Q: The starting design is an 87-residue minibinder against a bacterial Fe2OG dioxygenase domain-containing protein.

Target: MRKEFLTERDDLFVIHDFFSPDECDYYITMTESAGYGDAPITTTGGPVMRKDIRNNDRVMIDDAGIARSVWERLRPFVPDRVQFWQPVGLNERWRFYRYDPGQQFDWHFDGAYERSPAERSAFTLMIYLNGGVSGGATEFNLRSHGGTRGDDPIVRVQPEAGKVLVFPHRLYHRGAPVADGRKYVMRSDIMCRWLGGDE

Starting design: GVDPEEVDFSLMVDIDTGEVVDDAAPNAGEELYRKVRKAIYSADSNREKVRAAFDVLESRGYRLIEAVEGTLSQDEPRLFVNYLFKR

Computed backbone of the complex, before any changes:
């Protein structure tokens, strides 16, 4: 496993060879057996489907065991403290995404998961399960607050089997359209404890 | 657009529900961040939380300099406004 920073930022990095090829194959096979789909989540306001923003396919699996085991492997690469927050673990909800040609996840920030006032996520953890696709990079606009200027510099991260990507939820990013092949990625969040006292 | 270096505080609010969905103080101190968080968590409704956050910021000389719409995603994509403040 080898950590690499993509820019001068210390909170945007990859880790090569985080999963073995066998681990990647396991998660691809397991999620294909579970069945990729676009099942809306029913809320009090009803389901909201935004295929203009995201049209890939998804499997959601809650598994605290996977979260604990991945966290123990990941934690040596994660800072002990970021501002007022301390990274302490992963969200047990794993989101697996599959992209066919023409599929994308357009520009967005990731939403935080708040477990309590003292614990919420601040960083996205992605693990690419394969490479060898055309297109499909994860792209970042490091200067965006929610829109894009035409001359904003873009950082691109190509899929690679077993590669981790870590970034703050507050970086505007997209999964660029896949041109050829099928892209598989799994995602969780790094959970952080509030160090600033009780509210 | 506003450059990141000009933003002291960012408050993200869901357009449809009015929920405060994130906050950050990229160039402001811990004291401001604590006060805004305390005000938000002490209020009862989404509208009151947003008002409370604005009141704390404005009373300390921070002014709204831009509101930027975008997409926030966790389970499903949501539309938000990012309110950007500077002292």
């Amino acid at each position: 496993m080898r950590k690499e920073f993509l820019t001068e930022r210390d909170d945007l990095f990859v880790i090569h060879d985080f999963f073995s090829p066998d681990e990647c194959d396991y998660y691809i096979t397991m999620t294909e057996s579970a069945g990729y789909g676009d099942a809306p989540i029913t809320t009090t306001g009803g389901p909201v489907m935004r295929k203009d923003i995201r049209n890939n396919d998804r499997v959601m699996i809650d598994d605290a065991g996977i979260a604990r085991s991945v966290w123990e492997r990941l934690r040596p690469f994660v800072p002990d403290r970021v501002q007022f927050w301390q990274p302490v673990g992963l969200n047990e909800r794993w989101r697996f995404y599959r992209y066919d040609p023409g599929q994308q996840f357009d520009w967005h920030f990731d939403g935080a998961y708040e477990r309590s006032p003292a614990e919420r996520s601040a960083f996205t953890l992605m693990i690419y399960l394969n490479g060898g696709v055309s297109g499909g990079a994860t792209e970042f606009n490091l200067r965006s607050h929610g829109g894009t200027r035409g001359d904003d510099p873009i950082v691109r991260v190509q899929p690679e089997a077993g590669k981790v990507l870590v970034f703050p939820h507050r970086l505007y990013h997209r999964g660029a359209p896949v041109a050829d092949g099928r892209k598989y990625v799994m995602r969780s969040d790094i959970m952080c404890r509030w160090l600033g006292g009780d509210e | 657009g506003v450059d990141p270096e000009e933003v002291d505080f960012s408050l993200m609010v869901d357009i449809d529900t009015g929920e405060v969905v994130d906050d950050a103080a990229p160039n402001a101190g811990e004291e401001l961040y604590r006060k805004v968080r305390k005000a938000i968590y002490s209020a009862d409704s989404n509208r009151e939380k947003v008002r409370a956050a604005f009141d704390v910021l404005e009373s300390r000389g921070y002014r709204l300099i831009e509101a930027v719409e975008g997409t926030l995603s966790q389970d499903e994509p949501r539309l938000f406004v990012n309110y950007l403040f500077k002292r």

How does it sit?

A: All structures and outcomes here are computed predictions, not assay results. The binder's third strand pairs backbones with target F109 and G111, and the following acidic loop meets target R54, R58, R93 and R95. Its first helix lies against target F84, W85 and W194, its second strand meets target R120 and R170, and its N-terminal loop reaches target R143 and H145.

Q: How would you describe the impact of the binder substitutions G1R+D23E+E30F?

A: Positive, by prediction, so this variant becomes the current lead. In the first helix, F30 extends beyond target F84 to W194 and G196, plausibly suiting that aromatic patch better than glutamate. R1 gains salt bridges to target D151 and D152, while E23 keeps the aspartate's contacts. No substitution can be credited alone.

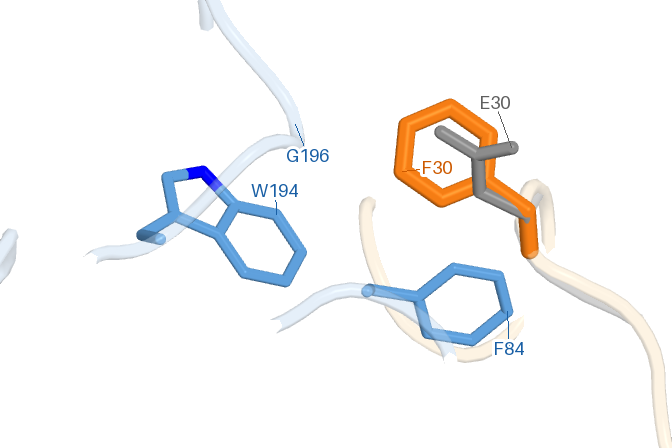
E30F beside target F84, W194 and G196, with the old side chain gray, the new one orange and target residues blue. In every panel, a dashed line is a polar contact in that particular model; the text follows the consensus of the predictions, so the two can differ.

Q: Does E23W+Y33T+K38R strengthen the binder's hold?

A: No, predicted binding gets weaker. W23 loses the salt bridge to target R120, and T33 still touches the aromatic patch but lacks tyrosine's hydrogen bonds to target W85 and R120. R38 gives up contact with target E199.

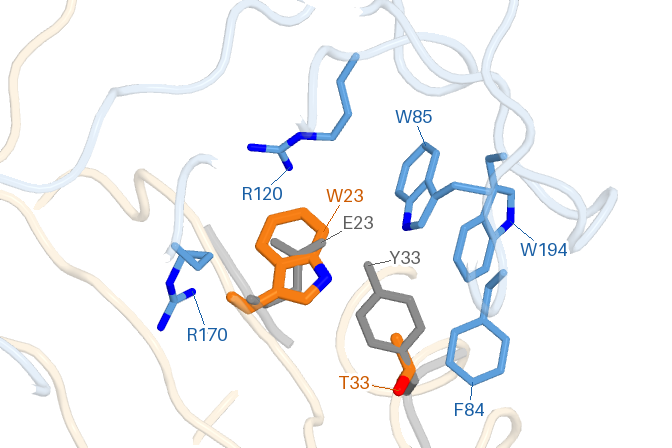
Y33T and E23W with target F84, W85, R120, R170 and W194.

Q: Where does D22Y+R37F+K38N belong: stronger binder, weaker binder or no change?

A: A much weaker binder, as modelled. Y22 loses salt bridges to target R120 and R170. F37 still lies against target W85 and W194 but cannot hydrogen-bond to the P117 backbone. New hydrogen bonds from binder N38 apparently do not compensate.

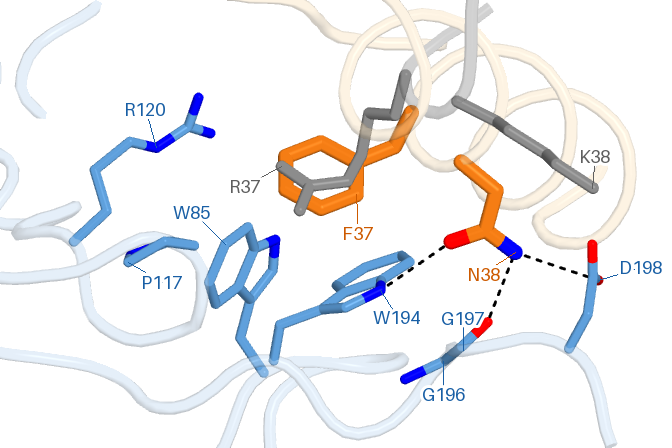
R37F and K38N with target W85, P117, W194 and D198.

Q: What happens to binding with P4S+R37E+N82L?

A: It is predicted to weaken sharply, with no reliable placement of the binder. In the current lead, P4 touches target R143 and H145, R37 rests on the target tryptophans, and N82, in the fourth strand, hydrogen-bonds to the target H145 backbone. Leucine's side chain cannot make that bond, and glutamate is probably a poor stand-in for arginine.

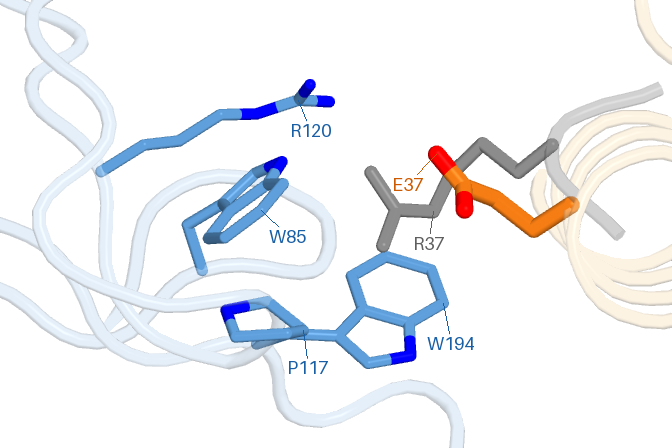
R37E with target W85, P117, R120 and W194.

Q: What is the impact of E23L+E66Y+L72P?

A: Strongly negative, by prediction, and no dependable pose emerges. Binder L72 lies against target F109 and G111, within the paired strand, which proline may distort. L23 also removes the charge facing target R120, while binder E66 has no steady contact to lose.

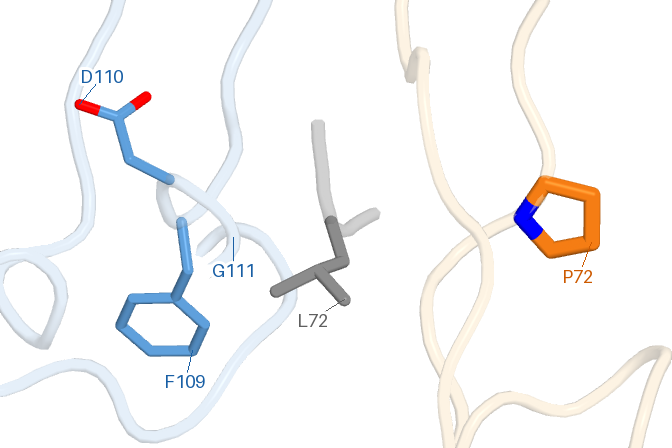
L72P laid onto the current lead's pose, with target F109, D110 and G111.

Q: Does Y41L+V68S+G70I tighten the grip?

A: No, modelled binding gets much weaker. In the first helix, L41 loses tyrosine's hydrogen bond to target E114 and most contact with P117. The third strand's S68 largely lets go of target H145 and G146. I70 gains contact with target F109, apparently too little to compensate.

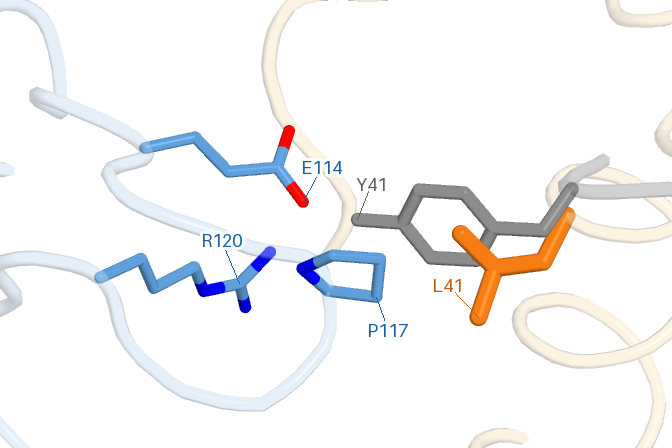
Y41L with target E114, P117 and R120.

Q: Is R1F+F30V+F80R stronger, weaker or unchanged?

A: Far weaker in the prediction, with no trustworthy pose. Presumably F1 forfeits the terminal salt bridges, V30 covers less of the aromatic patch, and R80 puts a charge where a ring rests on target F109.

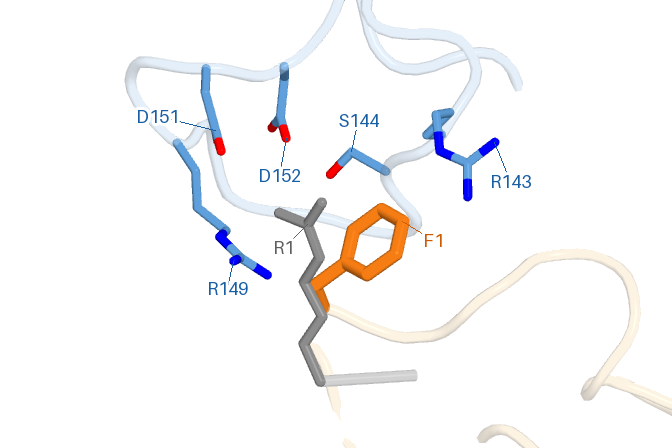
R1F with target R143, R149, D151 and D152.

Q: What happens if we go with E5I+V7L+F80K?

A: Predicted binding falls steeply. K80 loses the contact with target F109 and I5 the salt bridge to target R143, while L7, like valine, only grazes target H145. Both variants with a positive charge at binder position 80 fare badly, suggesting it needs a nonpolar group, though neither isolates it.

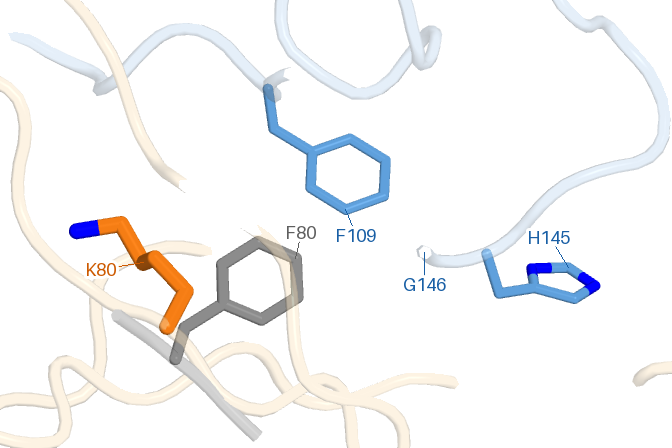
F80K with target F109, H145 and G146.

Q: How would you describe the effect of R37V+D75Q+E76Q?

A: Very negative, as computed, leaving the binder's placement uncertain. Glutamines cannot replace the salt bridges from D75 to target R93 and R95, or from E76 to target R58. V37 also lacks arginine's reach and side-chain hydrogen bonding, so either site could be responsible.

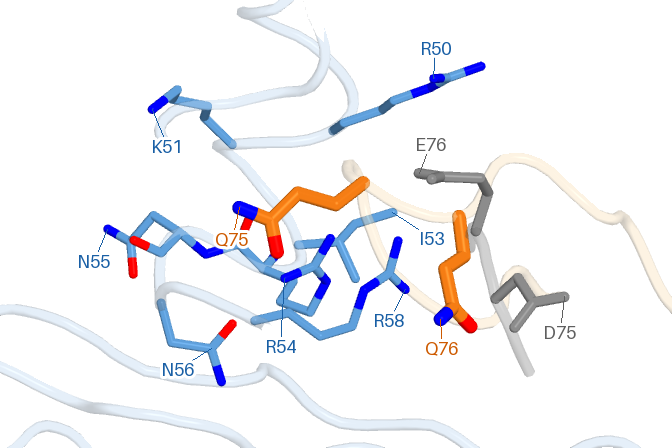
D75Q and E76Q laid onto the current lead's pose, with target R50, I53, R54 and R58.

Q: Does R1D+D22Y+A24Y strengthen binding?

A: No, it is expected to stay roughly where it is. Y22 trades its salt bridges for a hydrogen bond to the target D110 backbone and contact with A112, and Y24 stays against target R170. D1 pairs with target R149 instead of the nearby aspartates. These exchanges may balance, and the current lead stays.

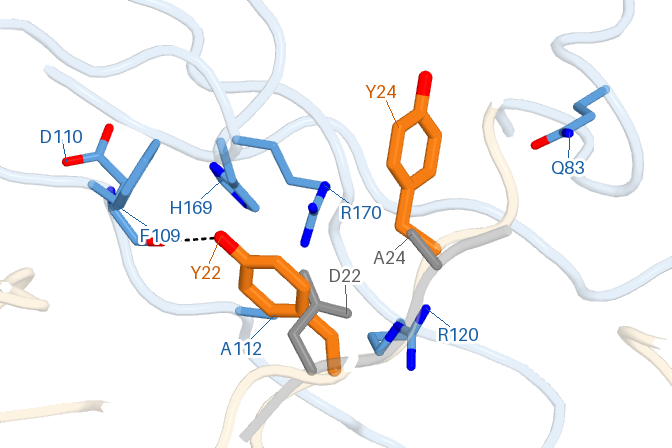
D22Y and A24Y with target D110, A112, R120 and R170.

Q: Which bin takes E58F+S73V: stronger, weaker or no change?

A: Stronger, by prediction, and it becomes the current lead. V73 keeps serine's backbone pairing and its contacts with target F105 and H108. Position 58, in the binder's second helix, has no steady target contact either way. The contacts do not explain the gain, though valine's preference for strands might.

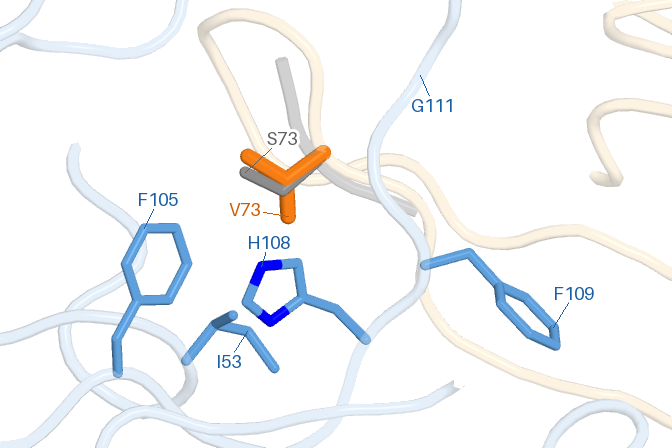
S73V with target F105, H108, F109 and G111.

Q: What happens to binding with R1I+V73A?

A: It gets much weaker in the model. I1 loses a salt bridge to target D152 and a hydrogen bond to target R143, and binder D75 loses its bridge to target R93. A73 retains valine's contacts but may fill the site or support the strand less well.

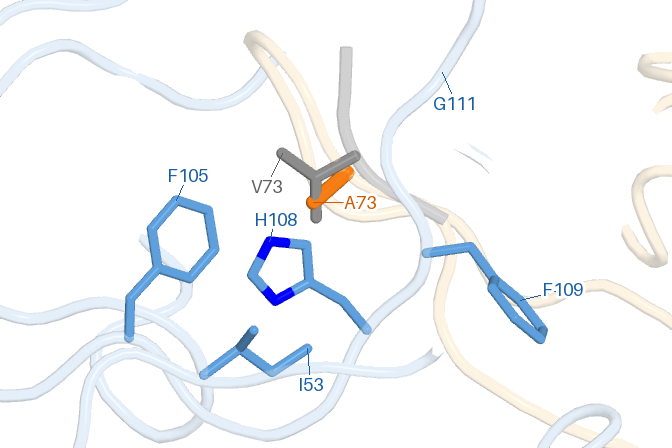
V73A with target F105, H108, F109 and G111.

Q: What impact does E69D+D75N+F80Y have?

A: A large negative one, by prediction. N75 hydrogen-bonds to target R95 but loses both salt bridges, suggesting that charge matters there. Y80 still rests on target F109, D69 remains peripheral, and binder N82 loses its bond to target H145.

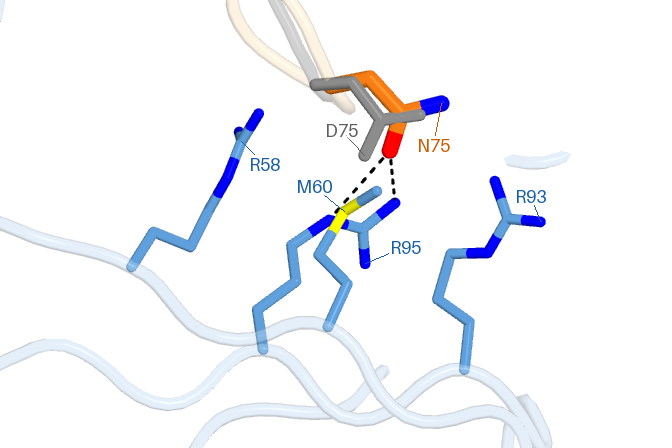
D75N with target R58, M60, R93 and R95.

Q: Does D3L+E23M improve the hold?

A: No, predicted binding stays about level, and neither substitution is kept. L3 loses a salt bridge to target R143 and M23 one to target R120, so those pairings seem dispensable. A new backbone hydrogen bond from binder V21 to target R120 may help compensate.

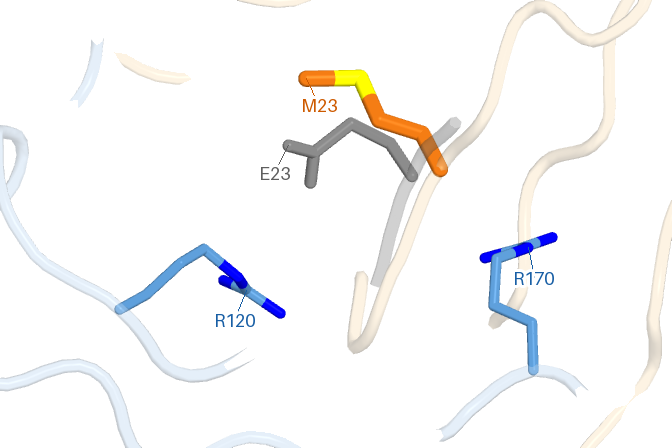
E23M with target R120 and R170.

Q: How would you sort E6D+L72Y+Q74R?

A: As a stronger binder in the prediction, making it the current lead. Y72 lies on target F109, whereas leucine touches D110 and G111. R74 keeps glutamine's contacts and adds a backbone hydrogen bond to target R95, while D6 has no steady partner. Binder T71 and F80 also engage target Y172, so the whole strand region may seat better.

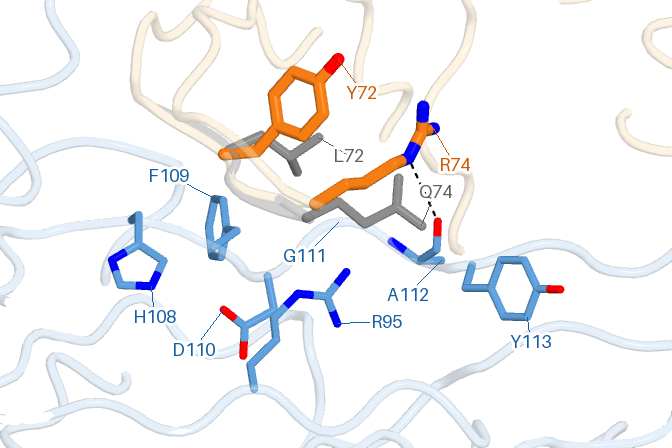
Q74R and L72Y with target R95, F109, D110, G111 and A112.

Q: What happens if we take R1M+F30L?

A: Little changes in modelled binding, so the current lead stays. L30 touches target F84, W194 and G196 as phenylalanine does, suggesting a ring is unnecessary. M1 loses the bridge to target D152 but also removes a positive charge near target R143 and R149, perhaps an even trade.

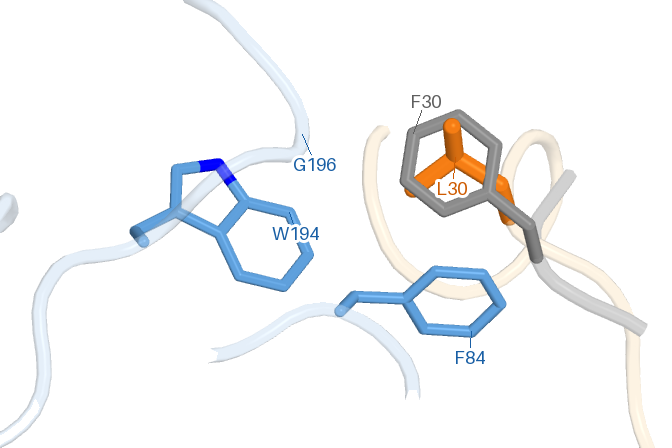
F30L with target F84, W194 and G196.

Q: How would you describe the impact of R1N+G29I+V68T?

A: Negative, by prediction. N1 reduces the salt bridge with target D152 to a hydrogen bond, and I29 finds no steady partner. T68 swaps packing against target H145 and G146 for a hydrogen bond. As with serine, a polar group may suit this position less well.

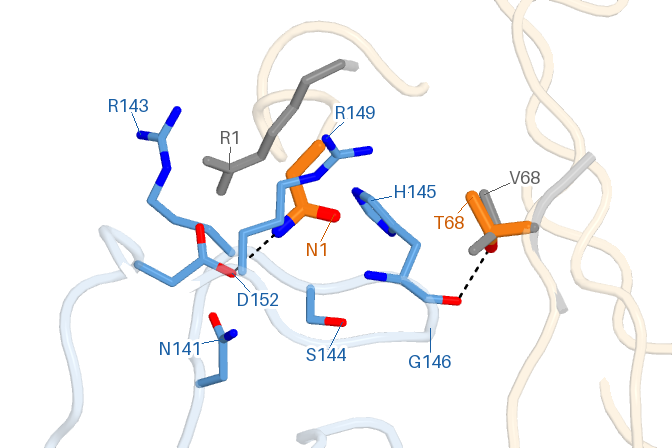
R1N and V68T with target R143, H145, G146, R149 and D152.

Q: Which design comes out best overall?

A: The one carrying G1R+E6D+D23E+E30F+E58F+L72Y+S73V+Q74R. It is predicted to bind far better than the start, with a confidently modelled interface.

Final design: RVDPEDVDFSLMVDIDTGEVVDEAAPNAGFELYRKVRKAIYSADSNREKVRAAFDVLFSRGYRLIEAVEGTYVRDEPRLFVNYLFKR

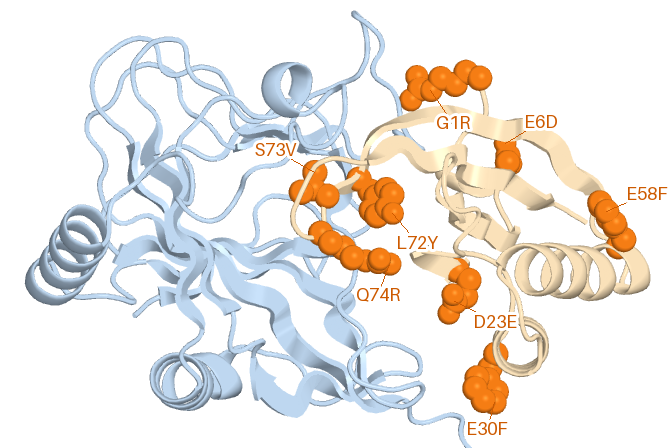
The final complex, with the target pale blue, the binder pale orange and side chains that differ from the start as orange spheres.

Q: What does this target want from a binder?

A: The predictions favor a strand paired with target F109 and G111, carrying tyrosine at 72 and valine at 73, followed by R74 and the acidic D75 and E76 facing the target's arginines. Nearby, they favor nonpolar binder residues at 68 and 80 and a hydrogen-bond donor at 82. On the first helix, they favor a sizeable hydrophobic residue at 30, with Y33, R37 and Y41 supplying both packing and hydrogen bonds.

Binder positions 1, 3 and 22 to 24 look more tolerant, depending on accompanying changes. The predictions argue against proline in the paired strand, alanine at 73, a neutralized acidic loop, positive charge at 80 and removing the helix's hydrogen bonds. Because every variant combines substitutions, each of these preferences is an inference.